Biochemist: The target is a DUF956 family protein from Weissella, with the sequence MAQETKQPELKAPANALLSPVNIQPGYLFYGTKGIEFRSNKGGYIIVPWEQVEYVSLEIILNVYYRGIIIKIKPNQKVSAGQPDMSGRTLEFVGGKPKRALPILQEHLAPDQIRHRLGVFARRKAKKS

The starting minibinder is NALHKFLLDILYVYGASSEPLKVIKRLAEKNRGKKLLSKEDAEELATAFRRMYKSGIIEEDEAEDRIKVIKMFEQ

Folding the sequences together gives this model.
Amino acid sequence: MAQETKQPELKAPANALLSPVNIQPGYLFYGTKGIEFRSNKGGYIIVPWEQVEYVSLEIILNVYYRGIIIKIKPNQKVSAGQPDMSGRTLEFVGGKPKRALPILQEHLAPDQIRHRLGVFARRKAKKS
Amino acid sequence: NALHKFLLDILYVYGASSEPLKVIKRLAEKNRGKKLLSKEDAEELATAFRRMYKSGIIEEDEAEDRIKVIKMFEQ
Repeated sequence: MAQETKQPELKAPANALLSPVNIQPGYLFYGTKGIEFRSNKGGYIIVPWEQVEYVSLEIILNVYYRGIIIKIKPNQKVSAGQPDMSGRTLEFVGGKPKRALPILQEHLAPDQIRHRLGVFARRKAKKS
Repeated sequence: NALHKFLLDILYVYGASSEPLKVIKRLAEKNRGKKLLSKEDAEELATAFRRMYKSGIIEEDEAEDRIKVIKMFEQ
């Protein structure tokens, strides 16, 4: 495995929205074993495919894939050197979700992949 | 504001150090608070997205999708 130069199937710039005050630019890597985020500041988060409960792809105006949301299963075993991410929801802007979709489909069941419509244009009837 | 948020999302992911991203930043500020773009500003943004693709910053389909969004904001 390590000897075969494990390159990701897709590397994509992304912002991790870790909290309202903790936004980390970096890269998402979609690989054979899971999804990894590497912060430009040096931190990283690894989510093996088996730990993914579901992913949601946010689509704006039925055209633009804005980002990806990863829900992690509860009660997951913690890998050495990694924080316990069990049950968390990780939100990313960017990450090339349109390009990631076939990779997600390769590793996740259809009911683990959700599409969420954005709300940009749906507010125009609110006032008159 | 949806237009402004769309442009800011791009700047948050890619920064603003390259020339096409500086154009996007300038037009985001110029159009702060506006719901629609003039035809001229929409074309300038579309050109900036094409330059991002030509420079390898984004893929061609990513540029095309963003240009489609811009056209929906065009007056």

Structural biologist: Every structure and binding outcome here is computed from models, not measured.

Biochemist: In the first round, how would binding shift with D9L, V13L, D61I and R66H?

Structural biologist: The binder's Asp9 and Asp61 form salt bridges with target Arg66 and Arg99. Its Val13 rests on target Pro13 and Val93, and its own Arg66 on Tyr64. Predicted binding weakens sharply, with no reliable placement on the target. Losing both salt bridges could explain it, but four replacements share the blame.

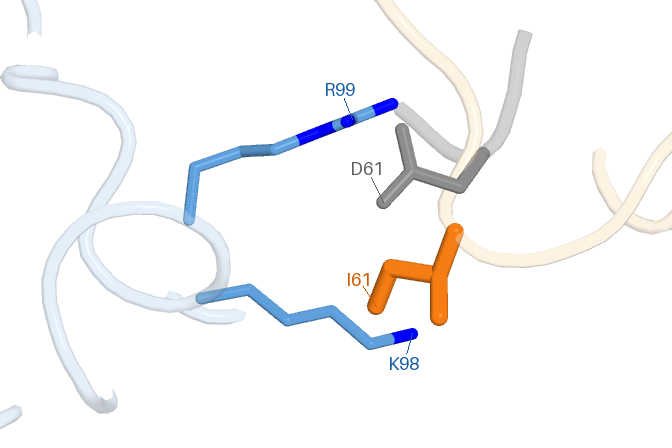
D61I overlaid on the earlier pose near target Lys98 and Arg99, with the old side chain gray, the new one orange and target residues blue. The close-ups each come from a single predicted structure, whose polar contacts are dashed; the discussion ignores those that don't recur across predictions.

Biochemist: Would a variant with K5N and E59D beat the starting design?

Structural biologist: Binder Lys5 touches target Phe120 but lies near the like-charged target Arg66, while binder Glu59 pairs with Lys96 and leans on Arg99. Most likely it would, and it becomes the reference, our best design so far. Asn5 makes no lasting contact, and the shorter Asp59 bridges to both Lys96 and Arg99. Less repulsion and better charge pairing may each help.

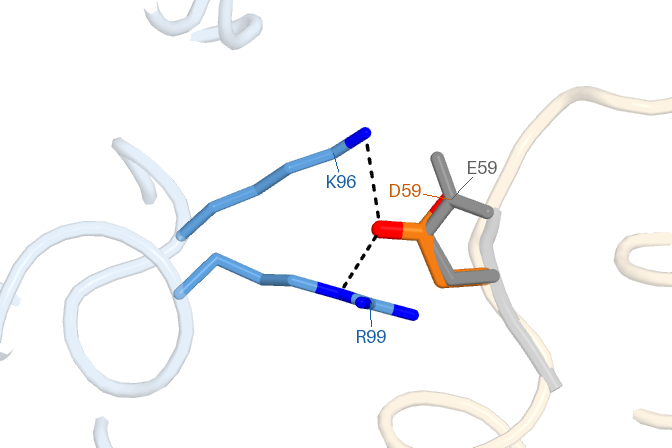
E59D beside target Lys96 and Arg99.

Biochemist: What do D59E and R66K do to recognition?

Structural biologist: They alter that double bridge and the binder arginine lying on target Tyr64. Predicted recognition suffers, so the reference stands. Lys66 still meets Tyr64, but Glu59 loses the Arg99 salt bridge, and binder Asp65 slips off target Val63. With the previous round, this suggests aspartate's length suits position 59, though neither round isolates it.

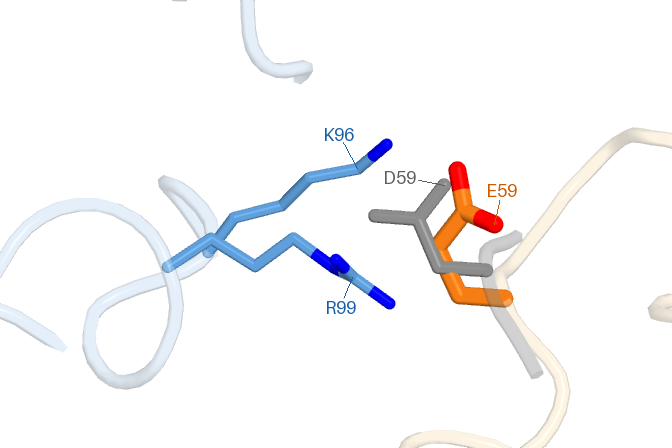
D59E with target Lys96 and Arg99.

Biochemist: Tell me whether D9E and Y14R affect binding.

Structural biologist: Binder Asp9 pairs with target Arg66 and touches Val93; binder Tyr14 lies against Pro13. They seem to: predicted binding falls steeply, and the model finds no dependable pose. Glutamate keeps the charge but may overreach, while arginine gives up an aromatic ring, a good partner for proline.

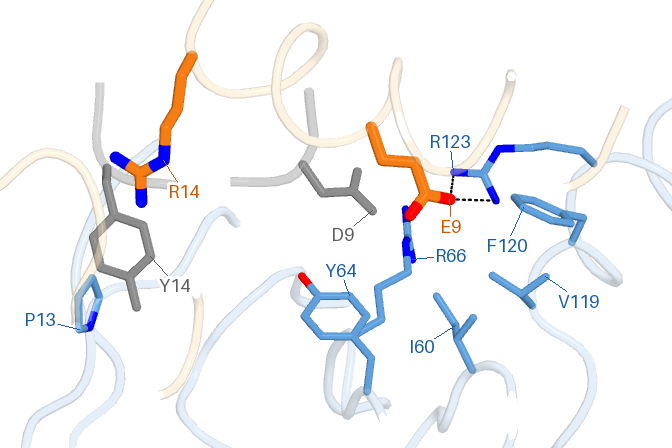
D9E and Y14R amid target residues including Pro13, Tyr64 and Arg66.

Biochemist: Would E62I and D65P strengthen the grip?

Structural biologist: In the binder's fourth helix, Glu62 lies against target Lys96, and Asp65 touches Val63 and pairs with Lys98. No, the predicted grip is far weaker, and the docking is uncertain. Two acids facing lysines disappear, and proline probably disrupts the helix too.

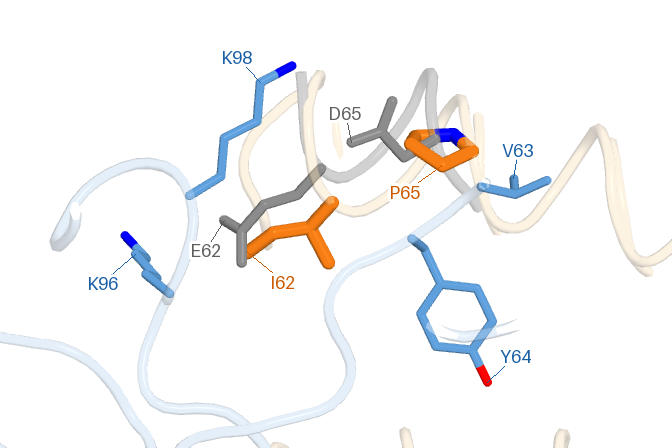
D65P and E62I near target Val63, Tyr64, Lys96 and Lys98.

Biochemist: Is the interaction likely to be reinforced by V13I and E19A?

Structural biologist: Binder Val13 sits on target Pro13 and Val93, whereas Glu19, in the second helix, has no regular partner. No, it is likely undermined. Ile13 keeps both contacts and adds Gly94, and Ala19 stays clear of the target, so the contacts don't explain the decline.

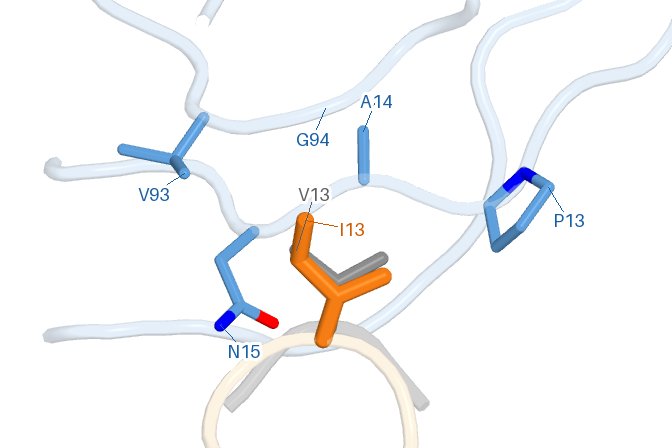
V13I among target Pro13, Val93 and Gly94.

Biochemist: How would binding shift with D9I and V13D?

Structural biologist: These first-helix residues of the binder both touch target Val93, with Asp9 also bridging to Arg66 and Val13 meeting Pro13. Binding would likely weaken greatly, and no convincing complex emerges. The chemistry looks reversed: a hydrocarbon where the arginine favors an acid, and a charge against a nonpolar patch.

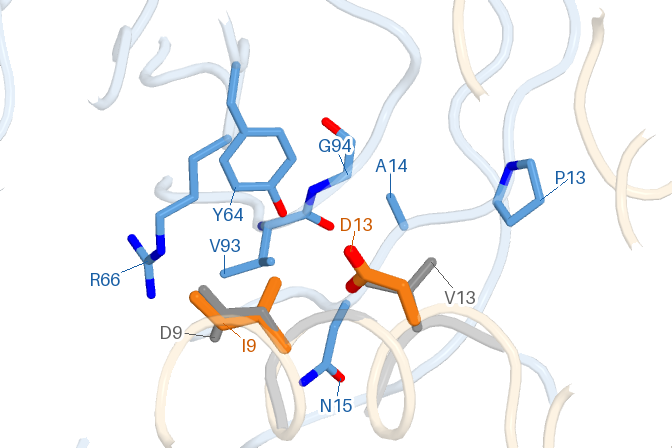
V13D and D9I superimposed on the earlier pose, near target Pro13, Arg66 and Val93.

Biochemist: Would A2S with V13A outdo the reference?

Structural biologist: Binder Ala2 touches target Phe120, and Val13 spans Pro13 and Val93. Probably not; it would fall short. Ser2 only grazes Phe120. Ala13 keeps Val93 and gains a backbone hydrogen bond to Asn15, but leaves Pro13. The binder shifts, picking up contacts such as its Tyr12 with target Ile23 while its Asp61 loses the Arg99 bridge. Alanine may be too small to hold the original seating.

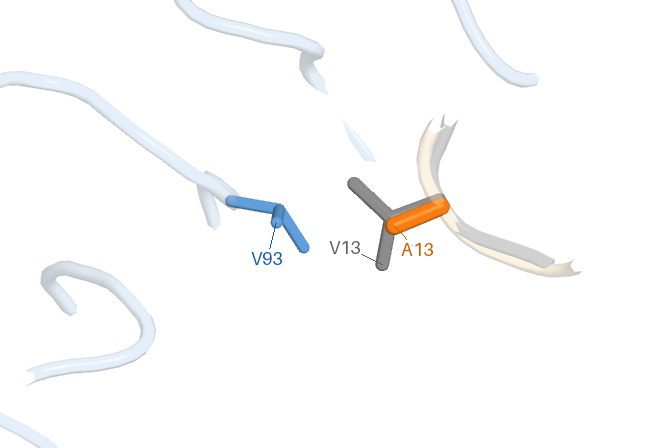
V13A beside target Val93, with the old binder laid onto the new pose.

Biochemist: What about recognition with F6L and L36Q?

Structural biologist: Binder Phe6 packs against target Tyr64, and Leu36 is a loop residue without a stable target contact. Recognition is predicted to suffer. Leu6 still reaches Tyr64, and Gln36 finds no partner. Binder Val69 moves from Tyr64 to Val63, and Ala2 leaves Phe120. An aromatic ring may support this packing better, though L36Q could also affect the fold.

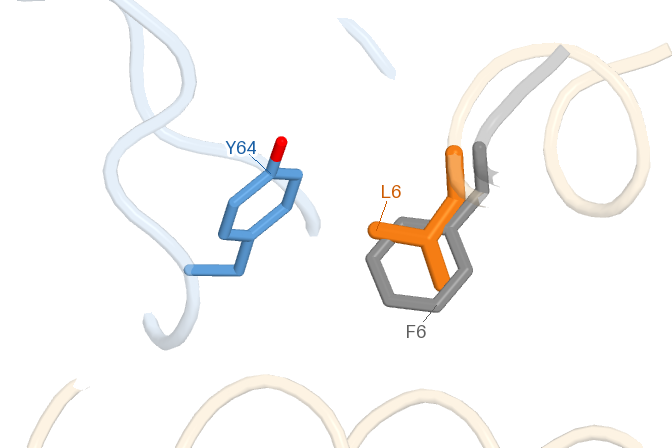
F6L against target Tyr64.

Biochemist: Do F6L, V13L, D65E and R66E together affect binding?

Structural biologist: The binder's Phe6 and Arg66 meet target Tyr64, its Val13 meets Pro13 and Val93, and its Asp65 meets Val63 and Lys98. They seem to: computed binding drops heavily, leaving no trustworthy pose. With so much of the interface altered, the cause can't be singled out.

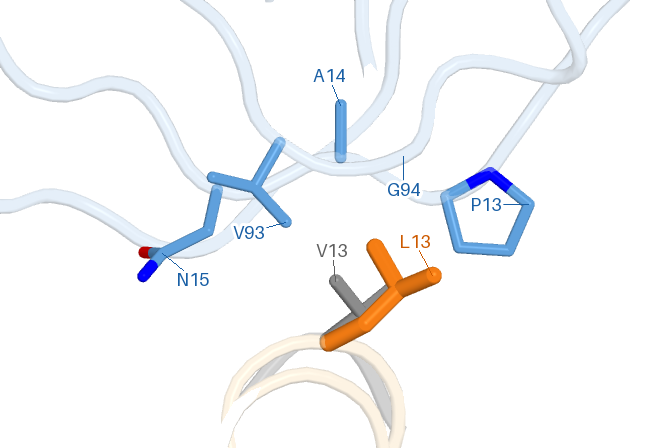
V13L mapped onto the earlier pose, by target Pro13, Val93 and Gly94.

Biochemist: Would N1S and R66M tighten the grip?

Structural biologist: Binder Asn1 has no persistent contact, and binder Arg66 lies on target Tyr64. Yes, predicted binding strengthens, making this the new reference. Ser1 stays free, and Met66 keeps the Tyr64 contact. Methionine plausibly covers the ring without bringing positive charge to a basic surface, although N1S may contribute.

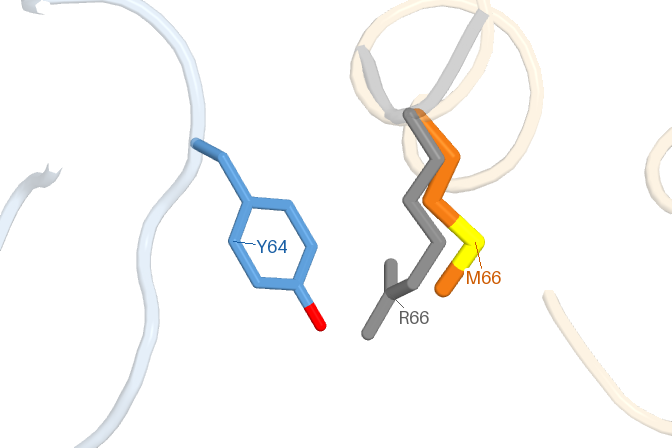
R66M next to target Tyr64.

Biochemist: Are N5A, L8Q, D61G and K68D likely to reinforce the interaction?

Structural biologist: In this reference, binder Asn5 touches target Lys124, Leu8 has no fixed partner, Asp61 just brushes Lys98 and Arg99, and Lys68 rests on Val63. No, it is likely undermined severely. Ala5, Gln8 and Gly61 hold no contacts, and Asp68 scarcely reaches Val63. Despite gains elsewhere, binder Asp59 loses its Lys96 bridge and Val69 leaves Tyr64. Glycine may loosen the helix, and aspartate lacks lysine's long nonpolar stem.

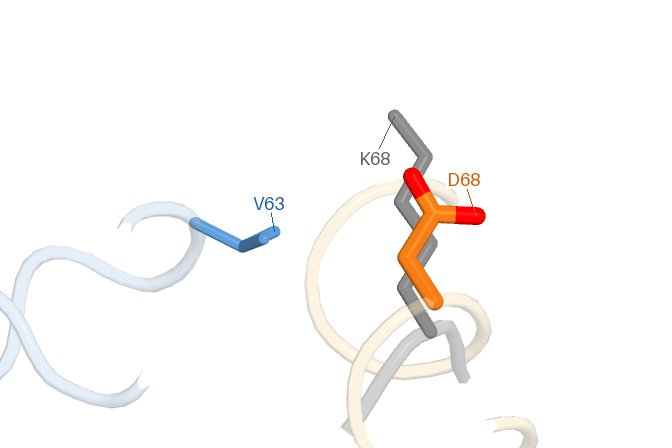
K68D near target Val63.

Biochemist: How would binding respond to N5F and V13I?

Structural biologist: Binder Asn5 starts against target Lys124, and Val13 against Pro13 and Val93. It would likely weaken a great deal. Phe5 reaches Phe120 and Arg123, and Ile13 again adds Gly94, but binder Asp9 loses Val93 and Val69 loses Tyr64. The extra bulk may pry apart more useful contacts.

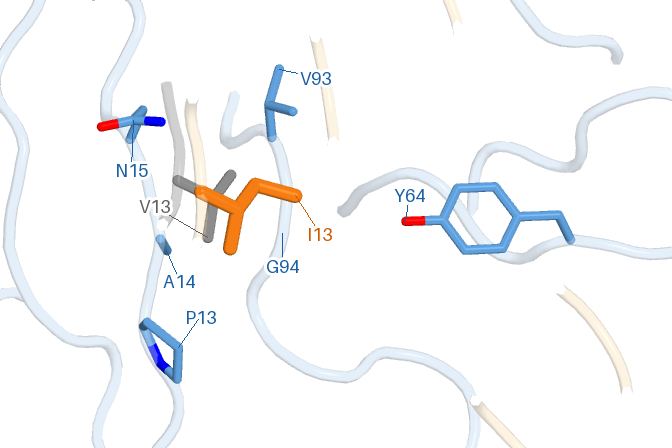
V13I with target Pro13, Tyr64, Val93 and Gly94.

Biochemist: Would a variant with E62D and D65F beat the reference?

Structural biologist: Binder Glu62 contacts target Lys96, and Asp65 pairs with Lys98 beside Val63. Probably not; it would fall far short, without a credible docking. Phenylalanine cannot form that salt bridge and may crowd the site, while the shorter Asp62 may miss its lysine.

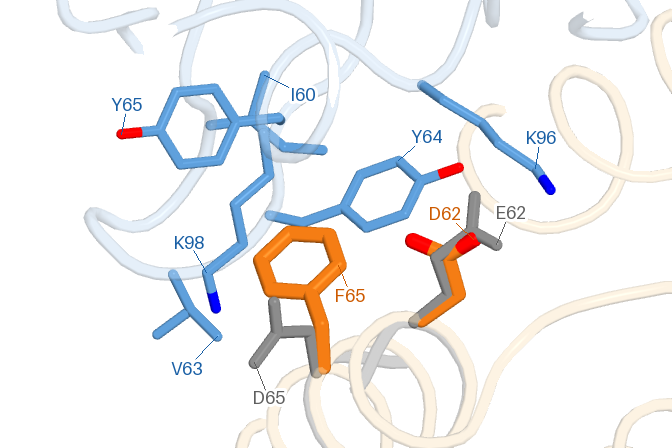
D65F and E62D set on the earlier pose, near target Val63, Lys96 and Lys98.

Biochemist: How do A2L, A42V, I70V and F73L affect recognition?

Structural biologist: Of these binder residues, only Phe73 now touches the target consistently, at Leu61. Predicted recognition improves, and this becomes the reference. Leu2 reaches target Ile60 and Leu61, Leu73 keeps Leu61, and neither new valine engages the target. Fuller coverage of that hydrophobic patch is a plausible reason, but A2L is never tested alone.

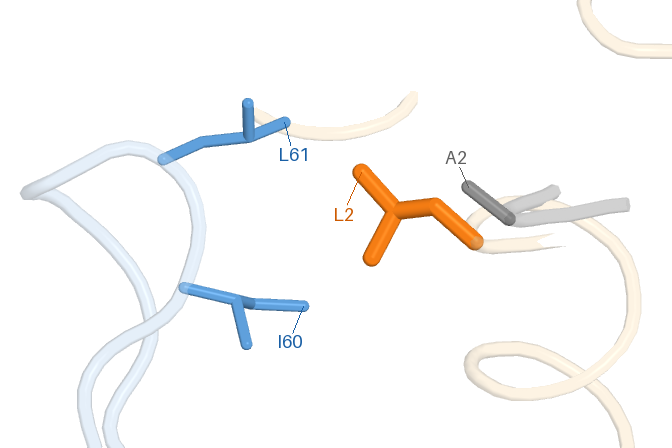
A2L beside target Ile60 and Leu61.

Biochemist: Tell me whether A46S and M72K affect binding.

Structural biologist: Binder Ala46, in the third helix, has no steady partner, and Met72 lies across target Leu61 and Val63. They don't appear to: predicted binding is about level, so the reference stays. Ser46 makes no contact, and Lys72 keeps both of methionine's, presumably through its hydrocarbon stem.

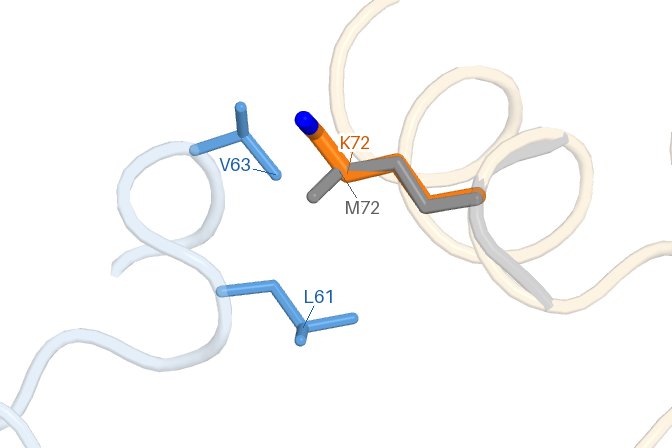
M72K alongside target Leu61 and Val63.

Biochemist: Which design comes out best overall?

Structural biologist: The one carrying N1S, A2L, K5N, A42V, E59D, R66M, I70V and F73L. It has a confidently modelled interface and is predicted to bind far better than the start.

Its sequence is SLLHNFLLDILYVYGASSEPLKVIKRLAEKNRGKKLLSKEDVEELATAFRRMYKSGIIDEDEAEDMIKVVKMLEQ

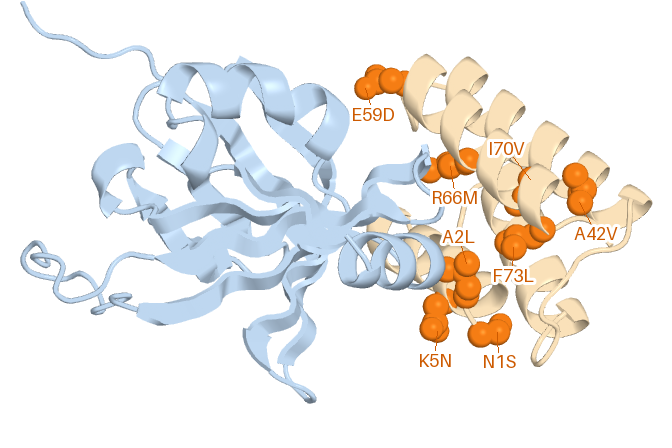
The final complex, with the target pale blue, the binder pale orange and side chains that differ from the start as orange spheres.

Biochemist: So what does this target want from a binder?

Structural biologist: The predictions favor acids facing its basic residues: binder Asp9 at target Arg66, Asp59 at Lys96 and Arg99, Asp61 at Arg99, Glu62 at Lys96, and Asp65 at Lys98.

They also favor nonpolar cover for target Ile60, Leu61, Val63 and Tyr64, supplied by binder Leu2, Phe6, Met66, Val69, Met72 and Leu73, with lysine tolerated at 72. At target Pro13 and Val93, binder Val13 seems the best size, with the aromatic Tyr14 beside it on the proline.

They discourage removing or resizing those acids, replacing Val13, putting proline or glycine in the fourth helix, and placing bulk at binder position 5 or positive charge at 5 or 66. Since the replacements always come in groups, each single-position preference remains an inference.